Engineer: The binder covers a mostly helical patch of the target, a transporter, where an arginine and lysines lie alongside a phenylalanine and a tryptophan.

The target, possibly a single domain: MTDQPAAPAPQPPAQPRNPLHGITLEAMVVALQQYFGWEGLASRIPVRCFQSDPSVVSSLKFLRKTPWAREKVEGLYLFMLREQRRNASR

The starting 67-residue minibinder: SEEEYEEEEEEEEEEEEDEDDTPEELAALIPNLLDALPQVPPKERRKSLRQLIRAMRKYYRVVLRQL

The two are predicted to dock like this:
């Protein structure tokens, strides 16, 4: 029985504790599209599914097959959340 | 020293669950995968080519079913 309080947080500044837990890829794409627009999303992640006839459905089919692109979407989503928090403080 | 196997996992054809894709959806997916090839990291290159080929094969099969 070891109920030691957690050691001081190791302080990895990145906080990779999966803050995306419970958030679907679809939810991330919808939020990014609403925040940046398809054009802004395509500018930041230049893949065809955001550029030509973009839709959530076509984007999800591409992203499900493309782990490296999913990682870019996840990173941009976390950036958006930080930006929204910063802007809300104003 | 205690490396049991190379960390490269064999990328055999994994289950693909999109058997109900329409010809229109496949026709959109194929150019998206093709256009992305120059951006694919070297570690993902083989898998991305296999996914493109698989999508093209599925498109061919779907079209044949409509004949």
């Amino acid at each position: 029985m070891t109920d030691q309080p957690a050691a001081p947080a190791p302080q990895p500044p990145a906080q990779p504790r999966n803050p995306l837990h419970g958030i679907t890829l679809e939810a991330m794409v919808v939020a990014l599209q609403q925040y940046f627009g398809w054009e802004g999303l395509a500018s930041r992640i230049p893949v065809r599914c955001f550029q030509s006839d973009p839709s959530v459905v076509s984007s999800l089919k591409f992203l499900r097959k493309t782990p490296w692109a999913r990682e870019k979407v996840e990173g941009l989503y976390l950036f958006m959340l930080r930006e929204q928090r910063r802007n809300a403080s104003r | 020293s205690e490396e049991e196997y190379e960390e490269e996992e064999e990328e055999e054809e994994e289950e693909e669950e999109d058997e109900d894709d329409t010809p229109e959806e496949l026709a959109a997916l194929i150019p998206n995968l093709l256009d992305a090839l120059p951006q694919v990291p070297p570690k993902e290159r083989r898998k991305s080519l296999r996914q493109l080929i698989r999508a093209m094969r599925k498109y061919y099969r779907v079209v044949l079913r409509q004949l």

Analyst: The binder's second helix lies across target R48, K61 and F62, and the following loop meets target W68. Every structure and outcome here is computed, with no experiment behind it.

Engineer: Binder Q39, in helix 2, hydrogen-bonds to the target's P46 backbone and rests on W68. Does Q39I reduce predicted affinity?

Analyst: Yes, it does. Isoleucine touches both residues, but its side chain cannot hydrogen-bond, which probably matters. Other contacts change too, including loss of binder D21's salt bridge to target K61. The start remains our template, the best design so far.

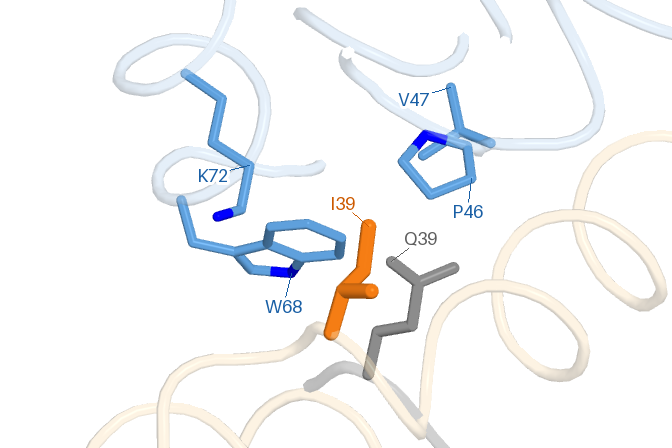
Q39I near target P46, V47, W68 and K72, with the old side chain gray, the new orange and target residues blue. Throughout, dashed lines are the polar contacts of just the one model drawn; a bond that most other predictions lack is treated as absent in the text.

Engineer: Binder N32, in helix 2, hydrogen-bonds to target R48 and touches C49 and F62. Is N32D better, worse or a tie?

Analyst: A predicted tie, so the template stands. Aspartate forms a salt bridge with R48 and keeps the other two contacts, apparently an even trade here.

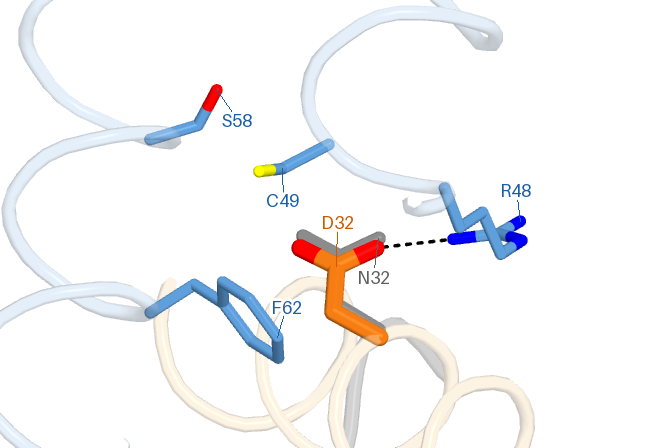
N32D beside target R48, C49, S58 and F62.

Engineer: Neighboring binder P31 leans on target R48. Does P31L leave binding intact?

Analyst: Yes, and it improves predicted binding. Leucine touches the same arginine, so the benefit may come from suiting a helix better than proline. P31L joins the template.

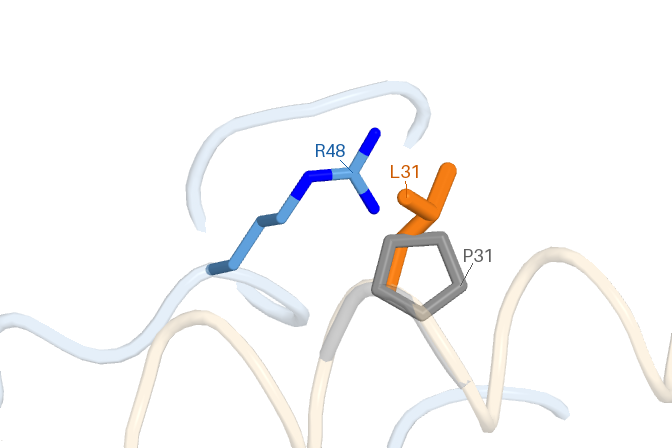
P31L beside target R48.

Engineer: Binder D35, a turn along, also lies against target R48. Does D35Q reduce affinity?

Analyst: Yes, sharply, in the prediction. The binder has no reliable placement, leaving no contacts to read. Removing negative charge beside the arginine is a plausible cause.

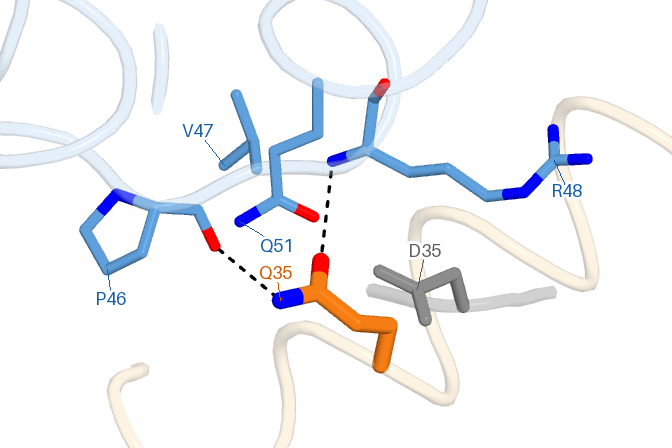
D35Q near target P46, V47, R48 and Q51.

Engineer: Binder E17 sits in a loop without lasting target contact. How would you tag E17A?

Analyst: As a computed tie. Alanine makes no consistent contact either, so there is probably little to gain or lose. The template keeps E17.

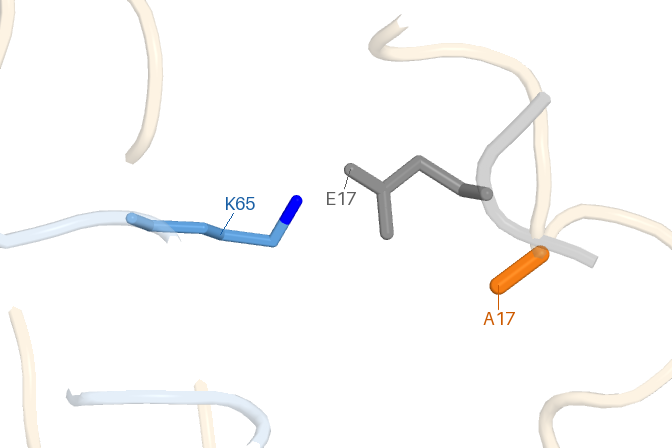
E17A with target K65.

Engineer: Binder E44, in helix 3, touches target W68. Does binding survive E44W?

Analyst: Yes, predicted binding is essentially untouched. Tryptophan reaches target P67 as well as W68, but that extra contact seems to add little, and the edit is not kept.

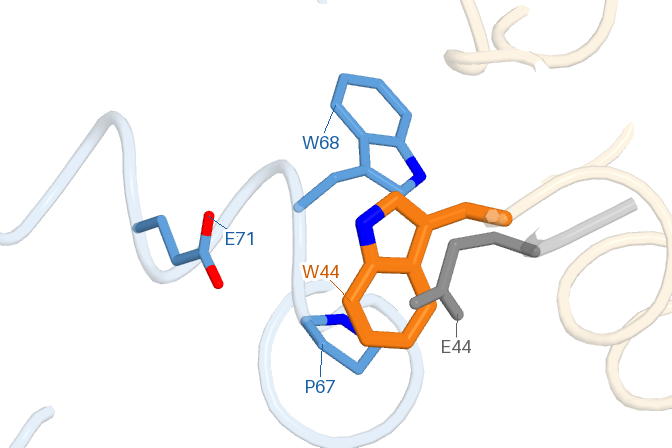
E44W near target P67, W68 and E71.

Engineer: With L31 in place, binder N32 still hydrogen-bonds to target R48 and touches C49 and F62. Does N32D reduce affinity here?

Analyst: No, it raises predicted affinity and enters the template. The R48 salt bridge and the C49 and F62 contacts match the earlier tie, so contacts don't explain the difference. Perhaps the neighboring leucine positions the charge more favorably.

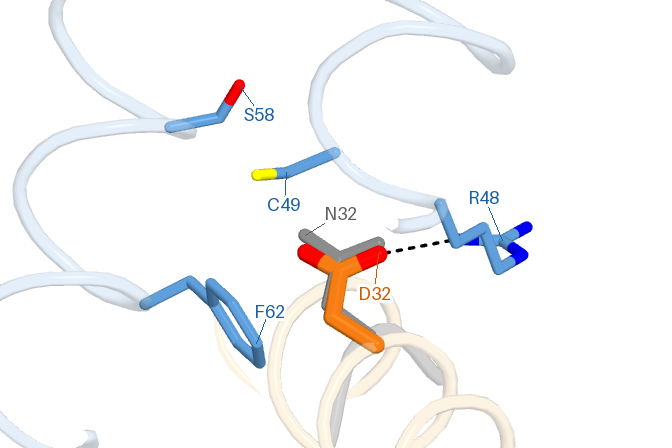
N32D on the L31 template, with target R48, C49, S58 and F62.

Engineer: On this template, binder D35 still rests against target R48. Is D35Q better, worse or a tie?

Analyst: Far worse, as modelled, so D35 stays. Glutamine hydrogen-bonds to the target backbone at P46 and R48 and touches V47 and R48. Those additions apparently cannot replace a negative charge near the arginine, a reading that fits both D35Q designs.

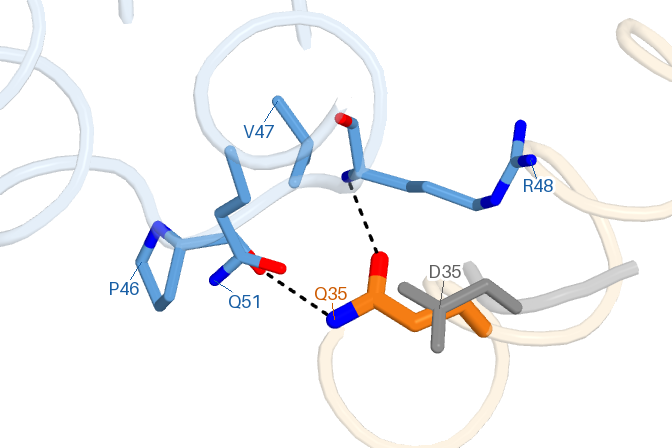
D35Q on the D32 template, with target P46, V47, R48 and Q51.

Engineer: Binder L31 contacts target R48. Does L31Y leave binding intact?

Analyst: Yes, expected binding is about the same. Tyrosine also lies against R48, suggesting that replacing proline matters more than which of these side chains does it. Leucine stays.

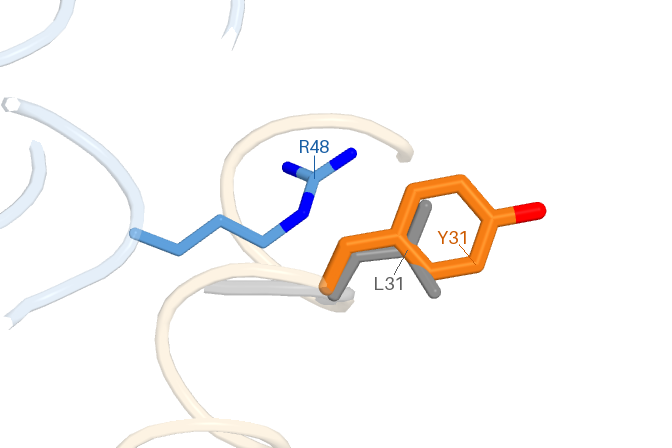
L31Y beside target R48, with the old binder laid onto the new pose.

Engineer: Binder V40, in the loop after helix 2, sits against target W68. Does V40Y reduce affinity?

Analyst: Yes, predicted affinity falls steeply, and no dependable bound arrangement emerges. Tyrosine's ring may be too large for the space beside W68.

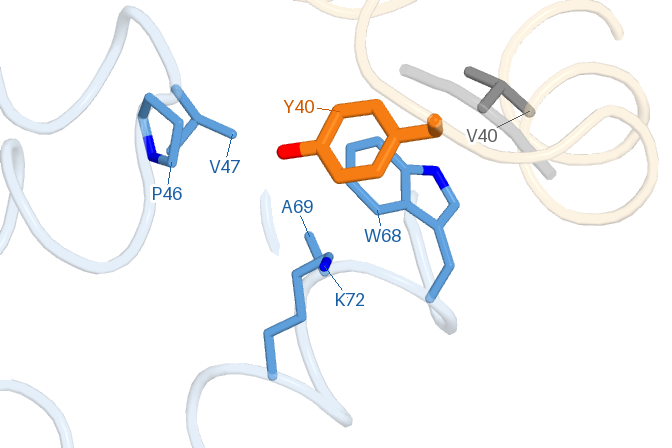
V40Y laid onto the template's pose, near target P46, V47, W68, A69 and K72.

Engineer: In helix 2, binder E25 forms a salt bridge with target K61, while binder A36 touches target F62 and W68. What tag does E25W with A36W get?

Analyst: Worse, by a large predicted margin. The binder shifts, putting its W25 against target S58, K61 and F62, with a hydrogen bond to the S58 backbone, and its W36 against target V47, W68 and K72. The salt bridge disappears, and binder L29 and L33 lose target K65 and F62, respectively. Bulk probably displaces the helix, though neither edit can be blamed alone.

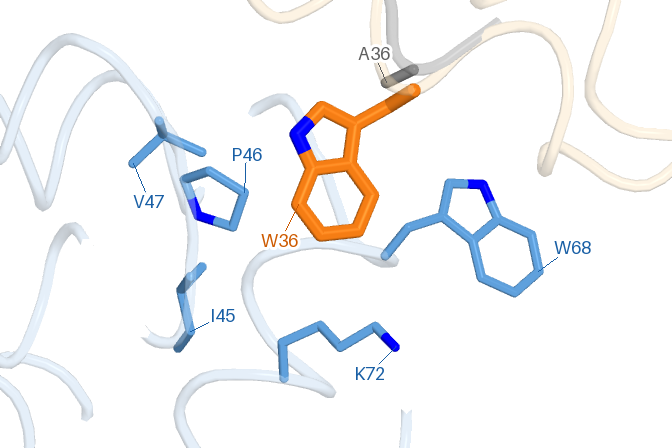
A36W near target I45, P46, V47, W68 and K72, with the old binder laid onto the new pose.

Engineer: Binder P41, in the loop, also meets target W68. Does P41Y leave binding intact?

Analyst: No, it severely impairs modelled binding, and the binder's position becomes uncertain. Proline's rigidity may shape the loop, or tyrosine may simply not fit. The template is unchanged.

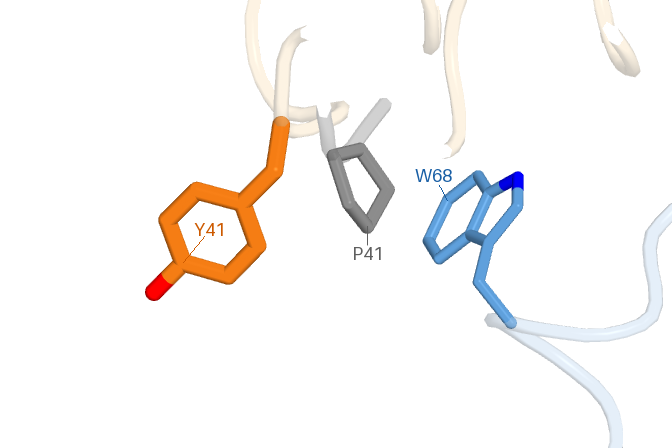
P41Y laid onto the template's pose, beside target W68.

Engineer: Binder E17 now grazes target K65, and binder V40 rests on target W68. Does E17R with V40A reduce affinity?

Analyst: No, the pair raises computed affinity, and both join the template. Arginine finds no stable partner, while alanine retains W68. Binder L29 gains contact with target K61, and binder D35 hydrogen-bonds to the target's R48 backbone. A smaller residue at binder position 40 may let the helix settle, consistent with the tyrosine result, but neither edit is isolated.

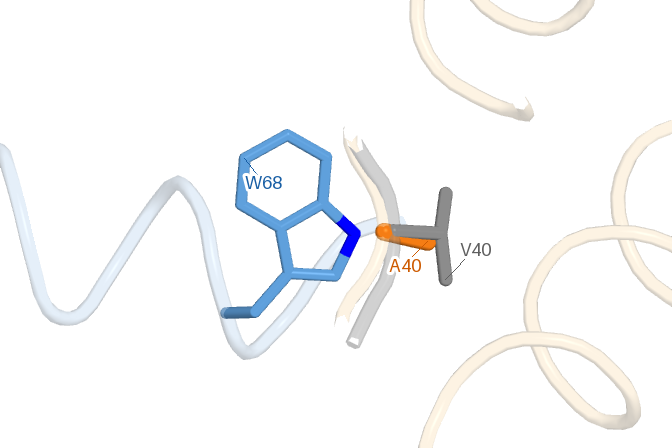
V40A beside target W68.

Engineer: Binder D32 pairs with target R48 and touches C49 and F62. Is D32I better, worse or a tie?

Analyst: Much worse in the prediction. Isoleucine touches all three, and binder S48 gains a hydrogen bond to target W68, but the salt bridge is gone. Target R48 seems to need a polar partner here, which both aspartate and asparagine supply.

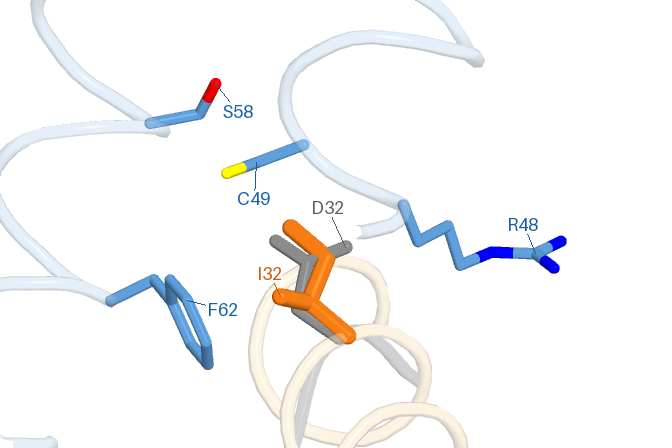
D32I beside target R48, C49, S58 and F62.

Engineer: Binder L29, in helix 2, spans target K61, F62 and K65. Binder Q39 bonds to the target's P46 backbone and touches W68. Does binding withstand L29V with Q39A?

Analyst: No, predicted binding suffers greatly, with no trustworthy pose. Shortening both side chains probably sacrifices nonpolar contact and a hydrogen bond, though their shares cannot be separated.

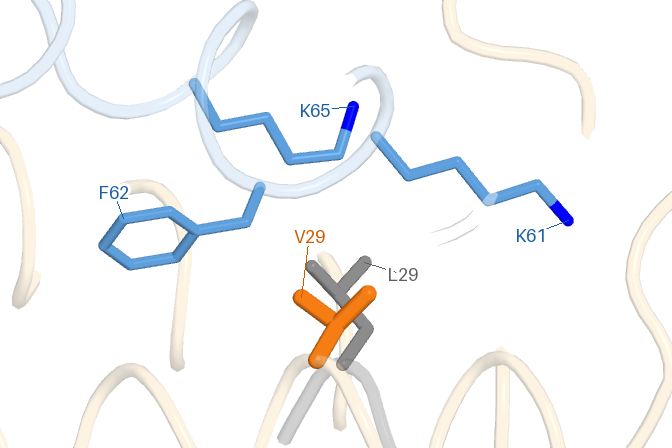
L29V laid onto the template's pose, near target K61, F62 and K65.

Engineer: Binder A28, in helix 2, only brushes target R48. Does A28N reduce affinity?

Analyst: No, it leaves predicted affinity about as is. Asparagine also just skims R48, although binder D32 gains a hydrogen bond to the target's C49 backbone. The position looks peripheral, and alanine stays.

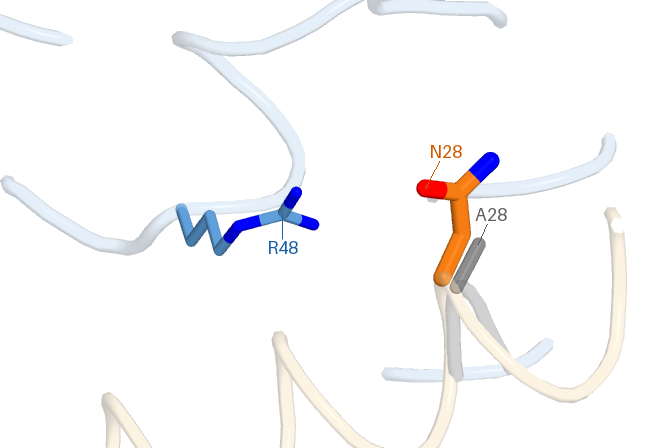
A28N beside target R48.

Engineer: Which design is best overall?

Analyst: The template carrying E17R, P31L, N32D and V40A. Its predicted binding is far better than the start's, and its interface is modelled with confidence.

Its sequence: SEEEYEEEEEEEEEEERDEDDTPEELAALILDLLDALPQAPPKERRKSLRQLIRAMRKYYRVVLRQL

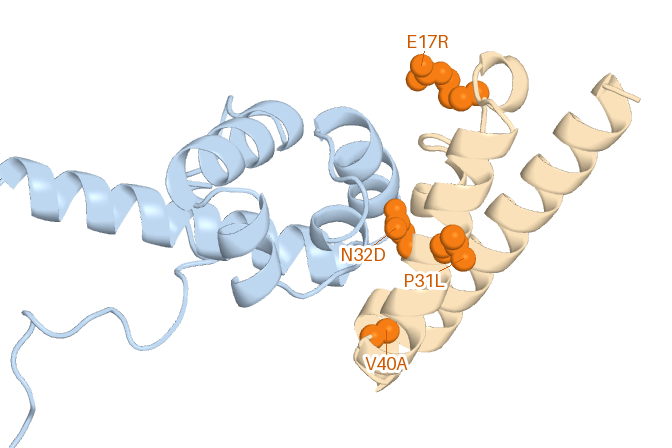
The final complex, with the target pale blue, the binder pale orange and side chains that differ from the start as orange spheres.

Engineer: What does this target want from a binder?

Analyst: Around target R48, the predictions favor aspartates at binder positions 32 and 35, with leucine or tyrosine rather than proline at 31. The best design covers target F62 with binder L29 and L33, and pairs target K61 with binder D21 and E25. Near target W68, the predictions favor compact binder residues, namely A36, A40 and P41, plus Q39 to hydrogen-bond to the target's P46 backbone. The evidence for binder E25, L29, A36 and A40 comes from paired edits, so it is less certain.

They disfavor aromatic bulk at binder 40 or 41, tryptophans at 25 and 36 together, shortening 29 and 39 together, glutamine at 35, and isoleucine in place of the polar residues at 32 or 39. Extra contacts alone seem to buy little when charge or fit is lost.